User: I'd like to understand a nanobody modelled against a DUF6165 family protein from Methylocystis sp. MJC1. The surface it covers is built from helices and is strongly charged: glutamates towards one side, arginines threaded through the middle, and small greasy patches of leucine, isoleucine and alanine between them. Here are the sequences, numbered straight along each chain rather than by an antibody scheme.

Target: MTNRQSISGNNEPLMLPASIGELFDRISILELKEHHIADVKKLSNVRQELKLLRETECRLRLATSDLASVRRELAEVNAALWAIEDEIRECERRGDFGSRFIELARSVYLQNDRRSALKYRLNQLCGSSLVEEKSYC
Starting binder: QVQLQESGGGLVQAGGSLRLSCAASGSISSNAQMTWYRQAPGKQREWVATMISSSLKTYASSVEGRFTLSRDNAKNTVYLQMNSLKPEDTAVYYCNLFQRRAFYWGQGTQVTVSS

In silico complex, binder last:
Amino acid sequence: MTNRQSISGNNEPLMLPASIGELFDRISILELKEHHIADVKKLSNVRQELKLLRETECRLRLATSDLASVRRELAEVNAALWAIEDEIRECERRGDFGSRFIELARSVYLQNDRRSALKYRLNQLCGSSLVEEKSYC
Amino acid sequence: QVQLQESGGGLVQAGGSLRLSCAASGSISSNAQMTWYRQAPGKQREWVATMISSSLKTYASSVEGRFTLSRDNAKNTVYLQMNSLKPEDTAVYYCNLFQRRAFYWGQGTQVTVSS
């Protein structure tokens, strides 16, 4: 229910399971897009998806206080990835493939490893936070 | 295998400064990321700052502009320079190393900021 994917026809909508870590990760990425995108149509699409995901979060009744710090850290990892990838593209545009480019390129996979670990921690905290009321995780 | 030792905590008046150190020993990856967390009494542990690499650092909004990460590669030590300290910064500060998809923790060092 938390992720809507549908394939229509005589086929009922396909519902795929999603983790709480995936939900928060996607929210953080959309929040970055909301801050960076100036195009009114693209921004409207971002805000629509973000609204749906925040409604999904609300329905899950998660214990927000335990999650807030890990969510902030995940948001910072995604913000760092955004900035790193922007700078890599600038290096590419200038043809500057020196030591800074290499450091940035290596940082992408390092940050993705941390991103995965934080998503795992969110899944653990959500499971722990929802032990008595958990019916949707 | 990996051991972390924090130091540099203590009592300081509001507006003052402290420098925390996190020395790492054992098998340290070139990909290791060093992170500071803190935990105030009765509160959950919170993320403070991460050194992604020598030139890539991130900070929680509550400390940005006041806290600065640096590193001494010869000593395998990461520093947290804490300036303009506030009573709200009172906590046990923990050093964390993330490498090979695992987190390693130090024992913590107490920072107390009096008003």

What holds the starting design in place?

Expert: Keep in mind that every structure here, and every gain, loss or neutral result, is a computational estimate and not a measurement. In the model, all three CDRs and part of the framework take part. In CDR1, the binder's Asn31 hydrogen-bonds to the target's Arg106, Gln33 to the backbone of Leu110, and Thr35 to Arg114. Framework Tyr37 and Trp47 lie against Glu73. In CDR2, Ser53 and Ser55 reach Glu103, while Ile52 rests on Gln111. In CDR3, Phe98 and Phe103 cover the area around Ala117, and Arg101 forms a salt bridge with Asp113.

User: Take a trial with two mutations, Leu56 to Trp in CDR2 and Phe103 to Gln in CDR3. Leu56 sits against the target's Ile84, and Phe103 against Ala117. Will the target be bound less tightly after this pair?

Expert: Yes, less tightly, according to the prediction, so the working design stays as it was. The model can't place either new side chain reliably, so their contacts are unknown. Gln103 does swap a greasy ring for a polar chain beside an alanine, which may hurt, but the pair can't be split into separate effects.

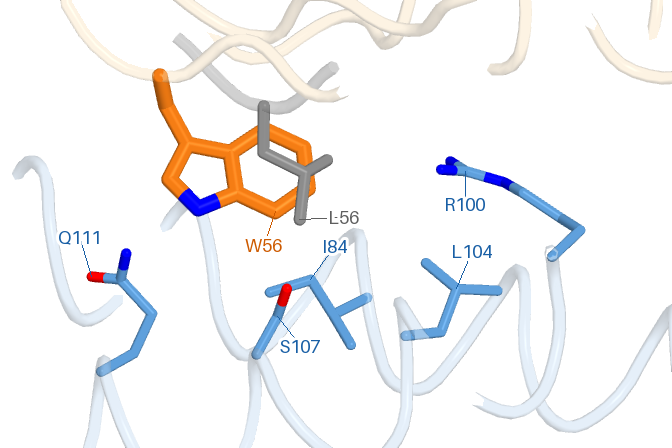
Leu56 to Trp, with the old side chain in gray, the new one in orange and target residues including Ile84 and Gln111 in blue. Dashes in these pictures mark polar contacts in a single prediction; the text goes by what most predictions agree on, which may be fewer bonds.

User: Next, Ser53 to Thr, in CDR2. Ser53 hydrogen-bonds to the target's Glu103. Does the binder bind the target better with this mutation?

Expert: Yes, better, by the model's estimate, and Thr53 joins the working design. It keeps the hydrogen bond to Glu103 and now also lies against that residue. The likely reason is threonine's extra methyl group, which adds contact without giving up the hydroxyl. Nearby, the binder's Thr50 gains a hydrogen bond to Arg114.

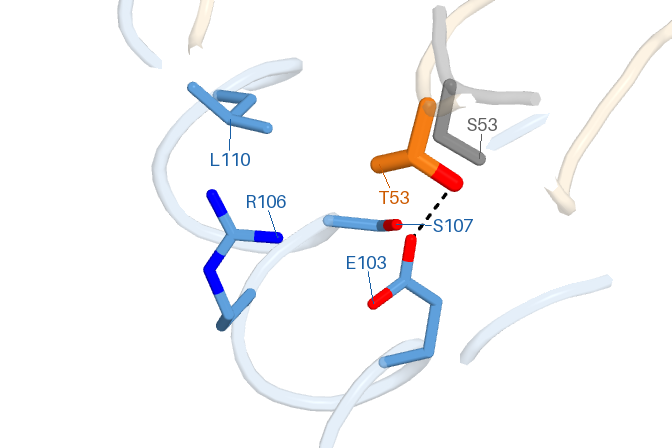
Ser53 to Thr, beside the target's Glu103 and Leu104's neighbours Arg106 and Ser107.

User: I'm deciding whether to order the Thr58 to Gln variant. Thr58, at the far end of CDR2, only grazes the target's Ala80. Is it expected to bind better or worse than the working design?

Expert: Better; binding is predicted to improve, and Gln58 is carried forward. Its side chain hydrogen-bonds to the backbone of the target's Ala79, probably because it is longer than threonine and still polar. CDR1 also resettles: Asn31 gives up its hydrogen bonds and its place on Leu110 to lie against Arg106, and Gln33 now bonds to Gln111. Framework Tyr37 gains a hydrogen bond to Glu76.

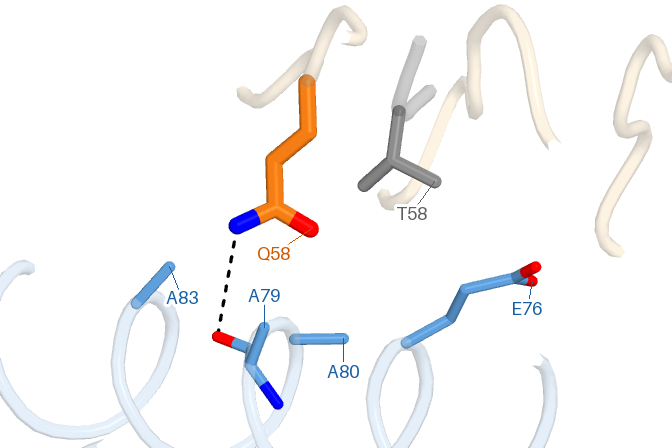
Thr58 to Gln, near the target's Glu76, Ala79 and Ala80.

User: Now Thr53 to Gly. In the working design, Thr53 rests against the target's Glu103 and Leu104. Does this mutation disrupt the binder's association with the target?

Expert: Yes, the association is predicted to be badly disrupted, and Thr53 stays. Glycine makes no lasting contact with the target, presumably because it has no side chain to offer. Ile52 also loses its contact with Ala80. CDR1 picks up replacements, with Gln33 back on the backbone of Leu110 and Thr35 bonded to Arg114, but they don't make up the loss.

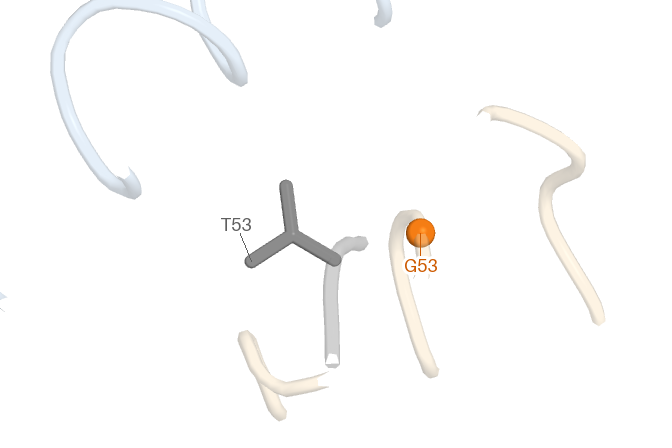
Thr53 to Gly, with the old binder laid onto the new pose and no target residue close enough to be drawn.

User: Consider two CDR1 mutations together, Ser30 to Lys and Thr35 to Ser. Ser30 just brushes the target's Arg106, and Thr35 has no steady contact in the working design. Does the variant still hold onto the target as well as before?

Expert: No, it is predicted to hold on less well, so both mutations are dropped. Lys30 still only brushes Arg106, and Ser35 touches nothing steadily. Putting a positive lysine beside a positive arginine may be part of the cost, though the pair leaves that unproven. Elsewhere, Asn31 loses its contact with Arg106, and Tyr37 no longer lies against Glu76.

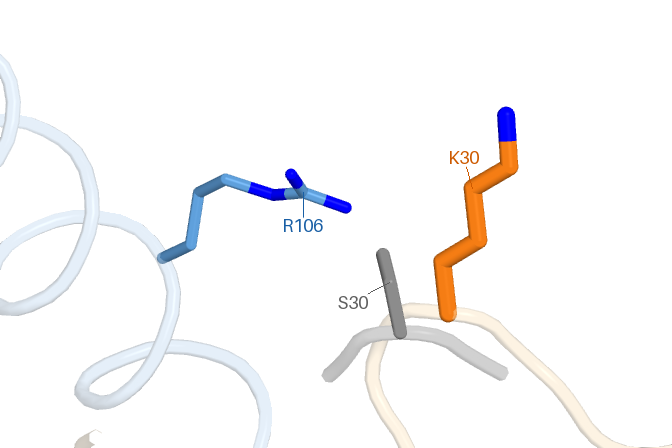
Ser30 to Lys, beside the target's Arg106.

User: What about Asn31 to Ser, also in CDR1? Asn31 lies against the target's Arg106. Is this variant predicted to be the better binder?

Expert: No, it is predicted to be much worse, and Asn31 is kept. Ser31 sits against Leu110 instead of Arg106. A likely reason is size: serine is shorter and has less to lay along the arginine. Contacts further off go too, Tyr37 with Glu76 and Phe98 with Leu110.

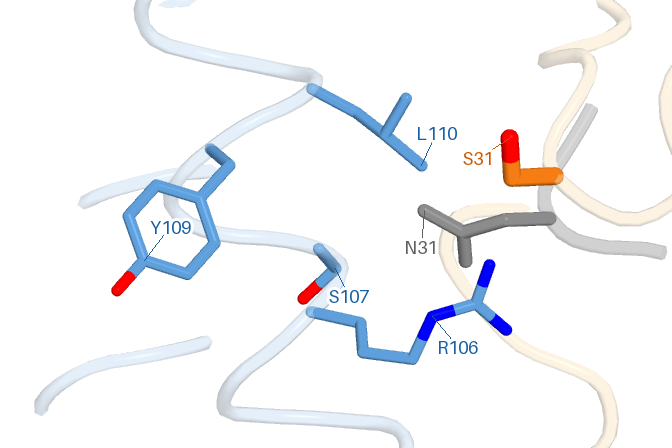
Asn31 to Ser, near the target's Arg106 and Leu110.

User: Then Gln33 to His, in the middle of CDR1, where Gln33 hydrogen-bonds to the target's Gln111. Will the target be bound less tightly?

Expert: No, about equally tightly, in the model's estimate. With no gain to justify a change, the working design keeps Gln33. His33 holds the bond to Gln111 and adds both a hydrogen bond and packing to Arg114, while Ser55 gains a bond to Arg100. The contacts look richer, and they don't explain why the result is flat.

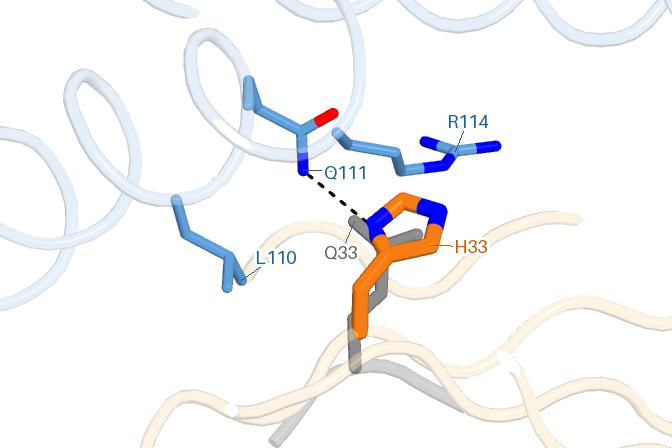
Gln33 to His, beside the target's Gln111 and Arg114.

User: Moving to CDR3, Phe98 to Met. Phe98 covers the target's Leu110, Asp113 and Arg114. Does the binder bind better with methionine there?

Expert: No, much worse, as predicted, and Phe98 remains. The model finds no dependable position for Met98, so its contacts can't be read. Methionine is greasy too, so losing the flat aromatic ring may be what matters in this arrangement.

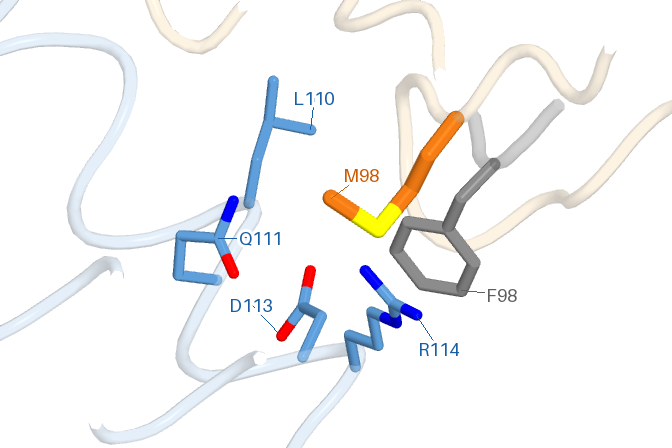
Phe98 to Met, near the target's Leu110, Asp113 and Arg114.

User: I'm deciding whether to order a CDR2 double variant, Ile52 to Tyr with Ser55 to Gly. Ile52 nestles against the target's Ala80 and Ile84, and Ser55 skims Arg100 and Glu103. Better or worse than the working design?

Expert: Worse; binding is predicted to drop a long way, and neither mutation is kept. Neither new residue can be placed with confidence. Tyrosine is bulkier than isoleucine and may not fit beside Ala80 and Ile84, and glycine removes a hydroxyl, but the trial can't say which change does the harm.

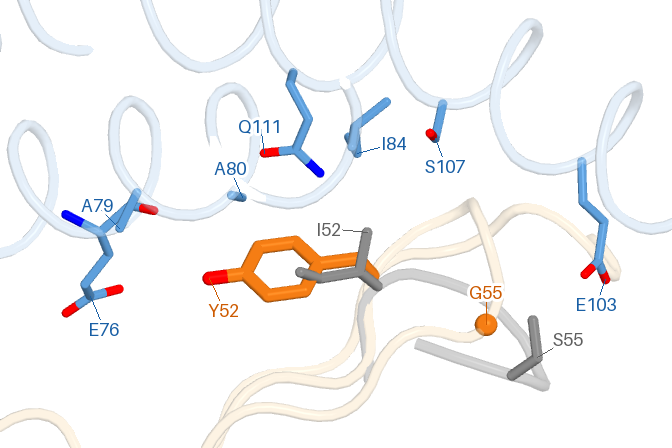
Ile52 to Tyr and Ser55 to Gly, laid onto the earlier design's pose, with target residues including Ala80, Ile84 and Glu103.

User: How about Arg101 to Val in CDR3? Arg101 forms a salt bridge with the target's Asp113 and lies against it. Does the mutation disrupt the association?

Expert: Yes, the association is predicted to be disrupted, though less severely than with the worst variants, and Arg101 stays. Val101 merely grazes Ala117. The simplest explanation is that an uncharged side chain can't pair with the aspartate. Asn31 regains a hydrogen bond to Arg106, but that doesn't rescue the variant.

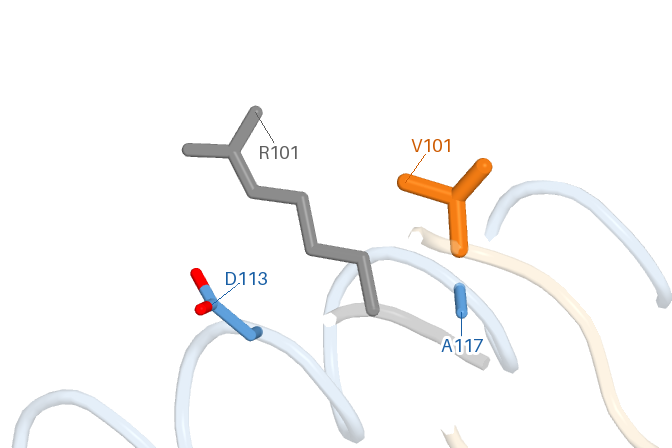
Arg101 to Val, beside the target's Asp113 and Ala117.

User: Here are two neighbours in CDR2 changed at once: Thr53 to Ser and Ser54 to Thr. Thr53 rests on the target's Glu103 and Leu104, and Ser54 hydrogen-bonds to Glu103. Does the variant hold onto the target as well as before?

Expert: No, it is predicted to hold on far less well, and the working design is unchanged. Thr54 keeps the bond to Glu103, but Ser53 makes only passing contact with Glu103, Leu104 and Ser107. Losing the methyl at position 53 is a plausible contributor, in line with the gain when Ser53 became threonine. Still, the two changes came together.

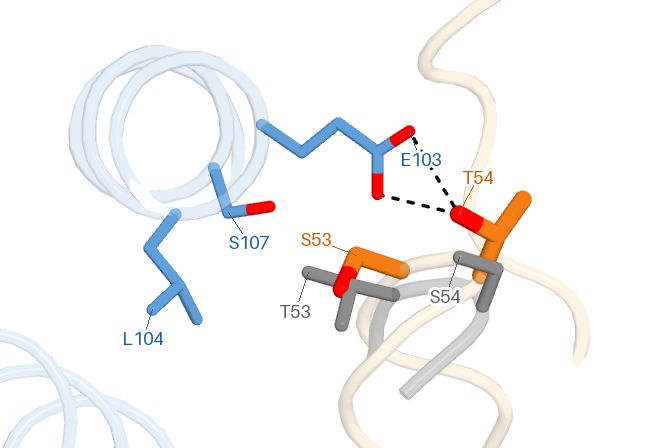
Thr53 to Ser and Ser54 to Thr, near the target's Glu103, Leu104 and Ser107.

User: Now Gln58 to Tyr in CDR2 with Phe98 to Leu in CDR3. Gln58 hydrogen-bonds to the backbone of the target's Ala79, and Phe98 covers Leu110, Asp113 and Arg114. Is this variant predicted to be the better binder?

Expert: No, it is predicted to be far worse, and both original residues stay. Neither new side chain has a trustworthy position. Leucine, like methionine, is greasy but has no ring, so the loss at position 98 may contribute. The tyrosine's share is unknown.

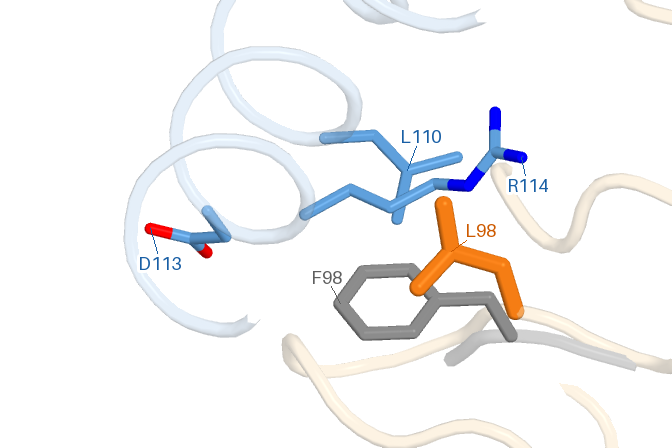
Phe98 to Leu, laid onto the earlier design's pose, near the target's Leu110, Asp113 and Arg114.

User: And Phe98 to Glu, at that same CDR3 position over Leu110, Asp113 and Arg114? Will the target be bound less tightly?

Expert: Yes, much less tightly, the model predicts, so Phe98 is retained. Glu98 can't be placed reliably either. It replaces a greasy ring with a negative charge near the target's own negative Asp113, which is probably unfavorable, even with Arg114 close by.

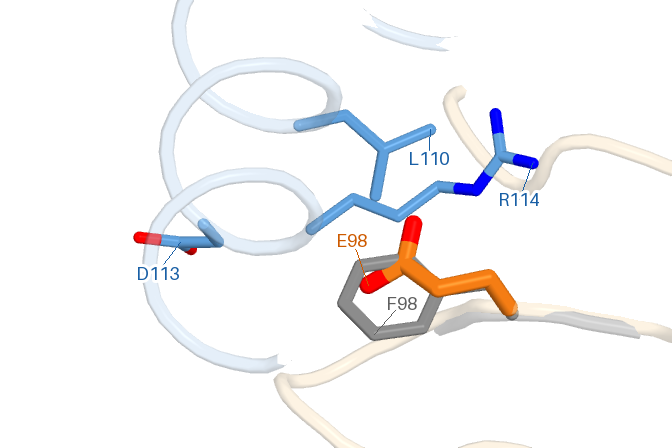
Phe98 to Glu, laid onto the earlier design's pose, near the target's Leu110, Asp113 and Arg114.

User: Try Gln33 to His in CDR1 together with Phe98 to Asn in CDR3. Gln33 bonds to the target's Gln111, and Phe98 covers Leu110, Asp113 and Arg114. Does the binder bind better with both?

Expert: Yes, better, by prediction, and both mutations enter the working design. The binder shifts on the target. His33 now hydrogen-bonds to Ser107 and Gln111 and lies against both, and against Leu110. Asn98 bonds to the backbone of Leu110 and rests on that residue. Histidine alone was neutral, so it doesn't account for the gain by itself; asparagine may supply it, or the two may need each other. The shift may also be why a ringless residue is accepted at position 98.

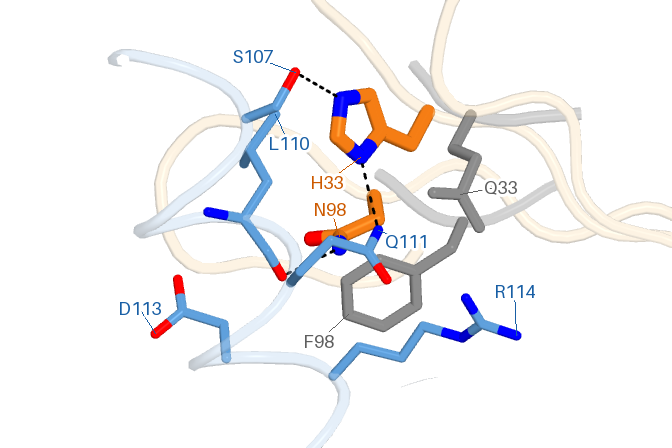
Gln33 to His and Phe98 to Asn, near the target's Ser107, Leu110 and Gln111.

User: I'm deciding whether to order His33 to Ile. His33 bonds to the target's Ser107 and Gln111 and packs around Leu110. Better or worse than the working design?

Expert: Worse; binding is predicted to fall sharply, and His33 stays. Ile33 rests on Leu110 and Arg114 but loses both hydrogen bonds, as expected for a side chain with no polar group. Asn98 also lets go of Leu110, so the damage reaches CDR3.

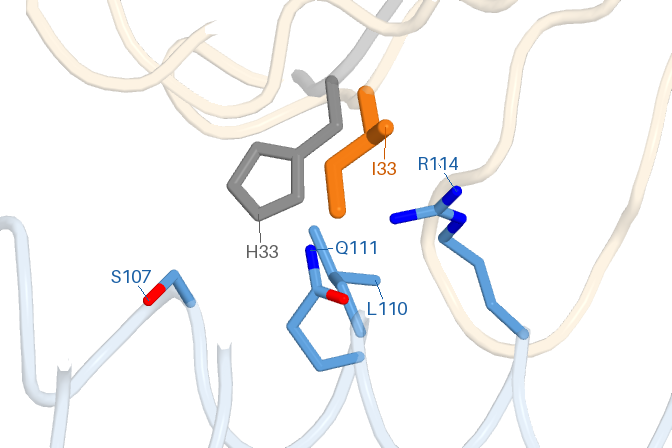
His33 to Ile, near the target's Ser107, Leu110, Gln111 and Arg114.

User: What about Ser54 to Asp in CDR2? Since the shift, Ser54 has no steady contact with the target. Does the mutation disrupt the association?

Expert: No, the association is predicted to be essentially unaffected, and Ser54 is kept. Asp54 has no steady contact either, which probably explains why even an added charge matters little.

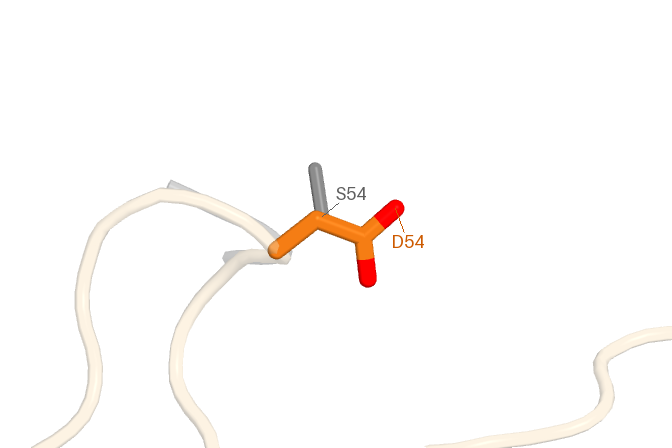
Ser54 to Asp, with no target residue close enough to be drawn.

User: And Met34 to Phe, in CDR1, where Met34 makes no steady contact with the target? Does the variant hold on as well as before?

Expert: Yes, just as well, as far as the model can tell, and Met34 stays. Phe34 doesn't reach the target steadily either, so the added ring has little to act on there.

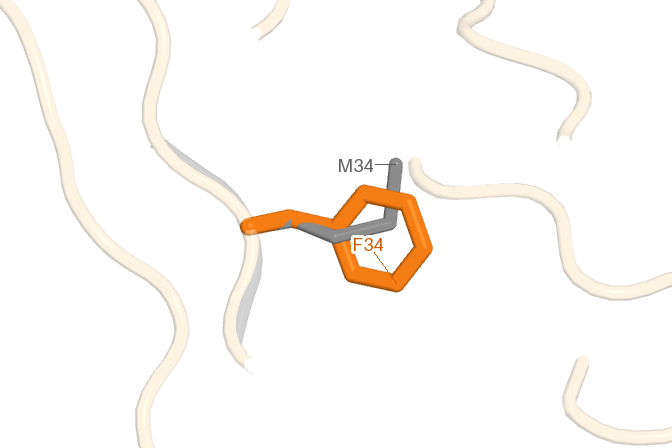
Met34 to Phe, with no target residue close enough to be drawn.

User: So which design comes out best, and what does this target want from a binder?

Expert: The best is the working design as it now stands, with Ser53 to Thr, Thr58 to Gln, Gln33 to His and Phe98 to Asn. It is predicted to bind far better than the start.

Final binder: QVQLQESGGGLVQAGGSLRLSCAASGSISSNAHMTWYRQAPGKQREWVATMITSSLKQYASSVEGRFTLSRDNAKNTVYLQMNSLKPEDTAVYYCNLNQRRAFYWGQGTQVTVSS

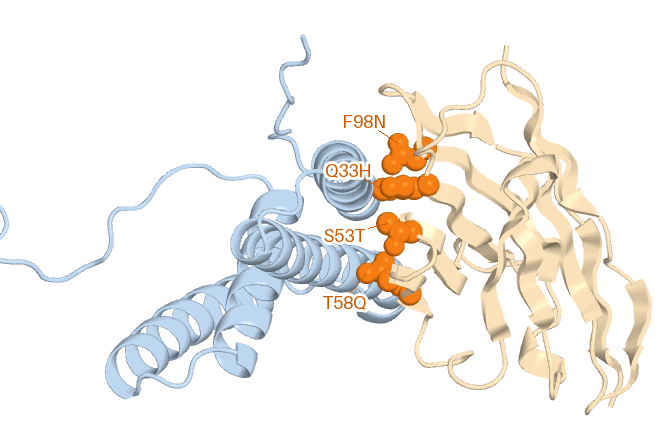
The whole final complex, with the target in pale blue, the binder in pale orange and the side chains that differ from the start as orange spheres.

The predictions favor polar side chains of the right length over the middle of the site. Position 33 does best with one that hydrogen-bonds to Ser107 and Gln111; histidine does this, and isoleucine fails. Position 31 favors asparagine against Arg106, with serine too little. At position 53, threonine beats serine and glycine beside Glu103. At position 58, glutamine beats threonine by reaching the helix backbone, now at Glu76, and it also bonds to Arg114.

Position 98 depends on the pose. In the earlier one, phenylalanine outdoes methionine and glutamate, and probably leucine; in the shifted one, asparagine works alongside His33. Arg101 matters in the earlier pose, but it is no longer among the main contacts in the final model.

Some advice is more tentative, because the mutations were paired: keep Ile52, Ser55, Leu56 and Phe103, and avoid adding positive charge near Arg106. Positions 34 and 54 look tolerant in the final pose, so they offer little to gain. Whether any of these designs truly binds remains unknown.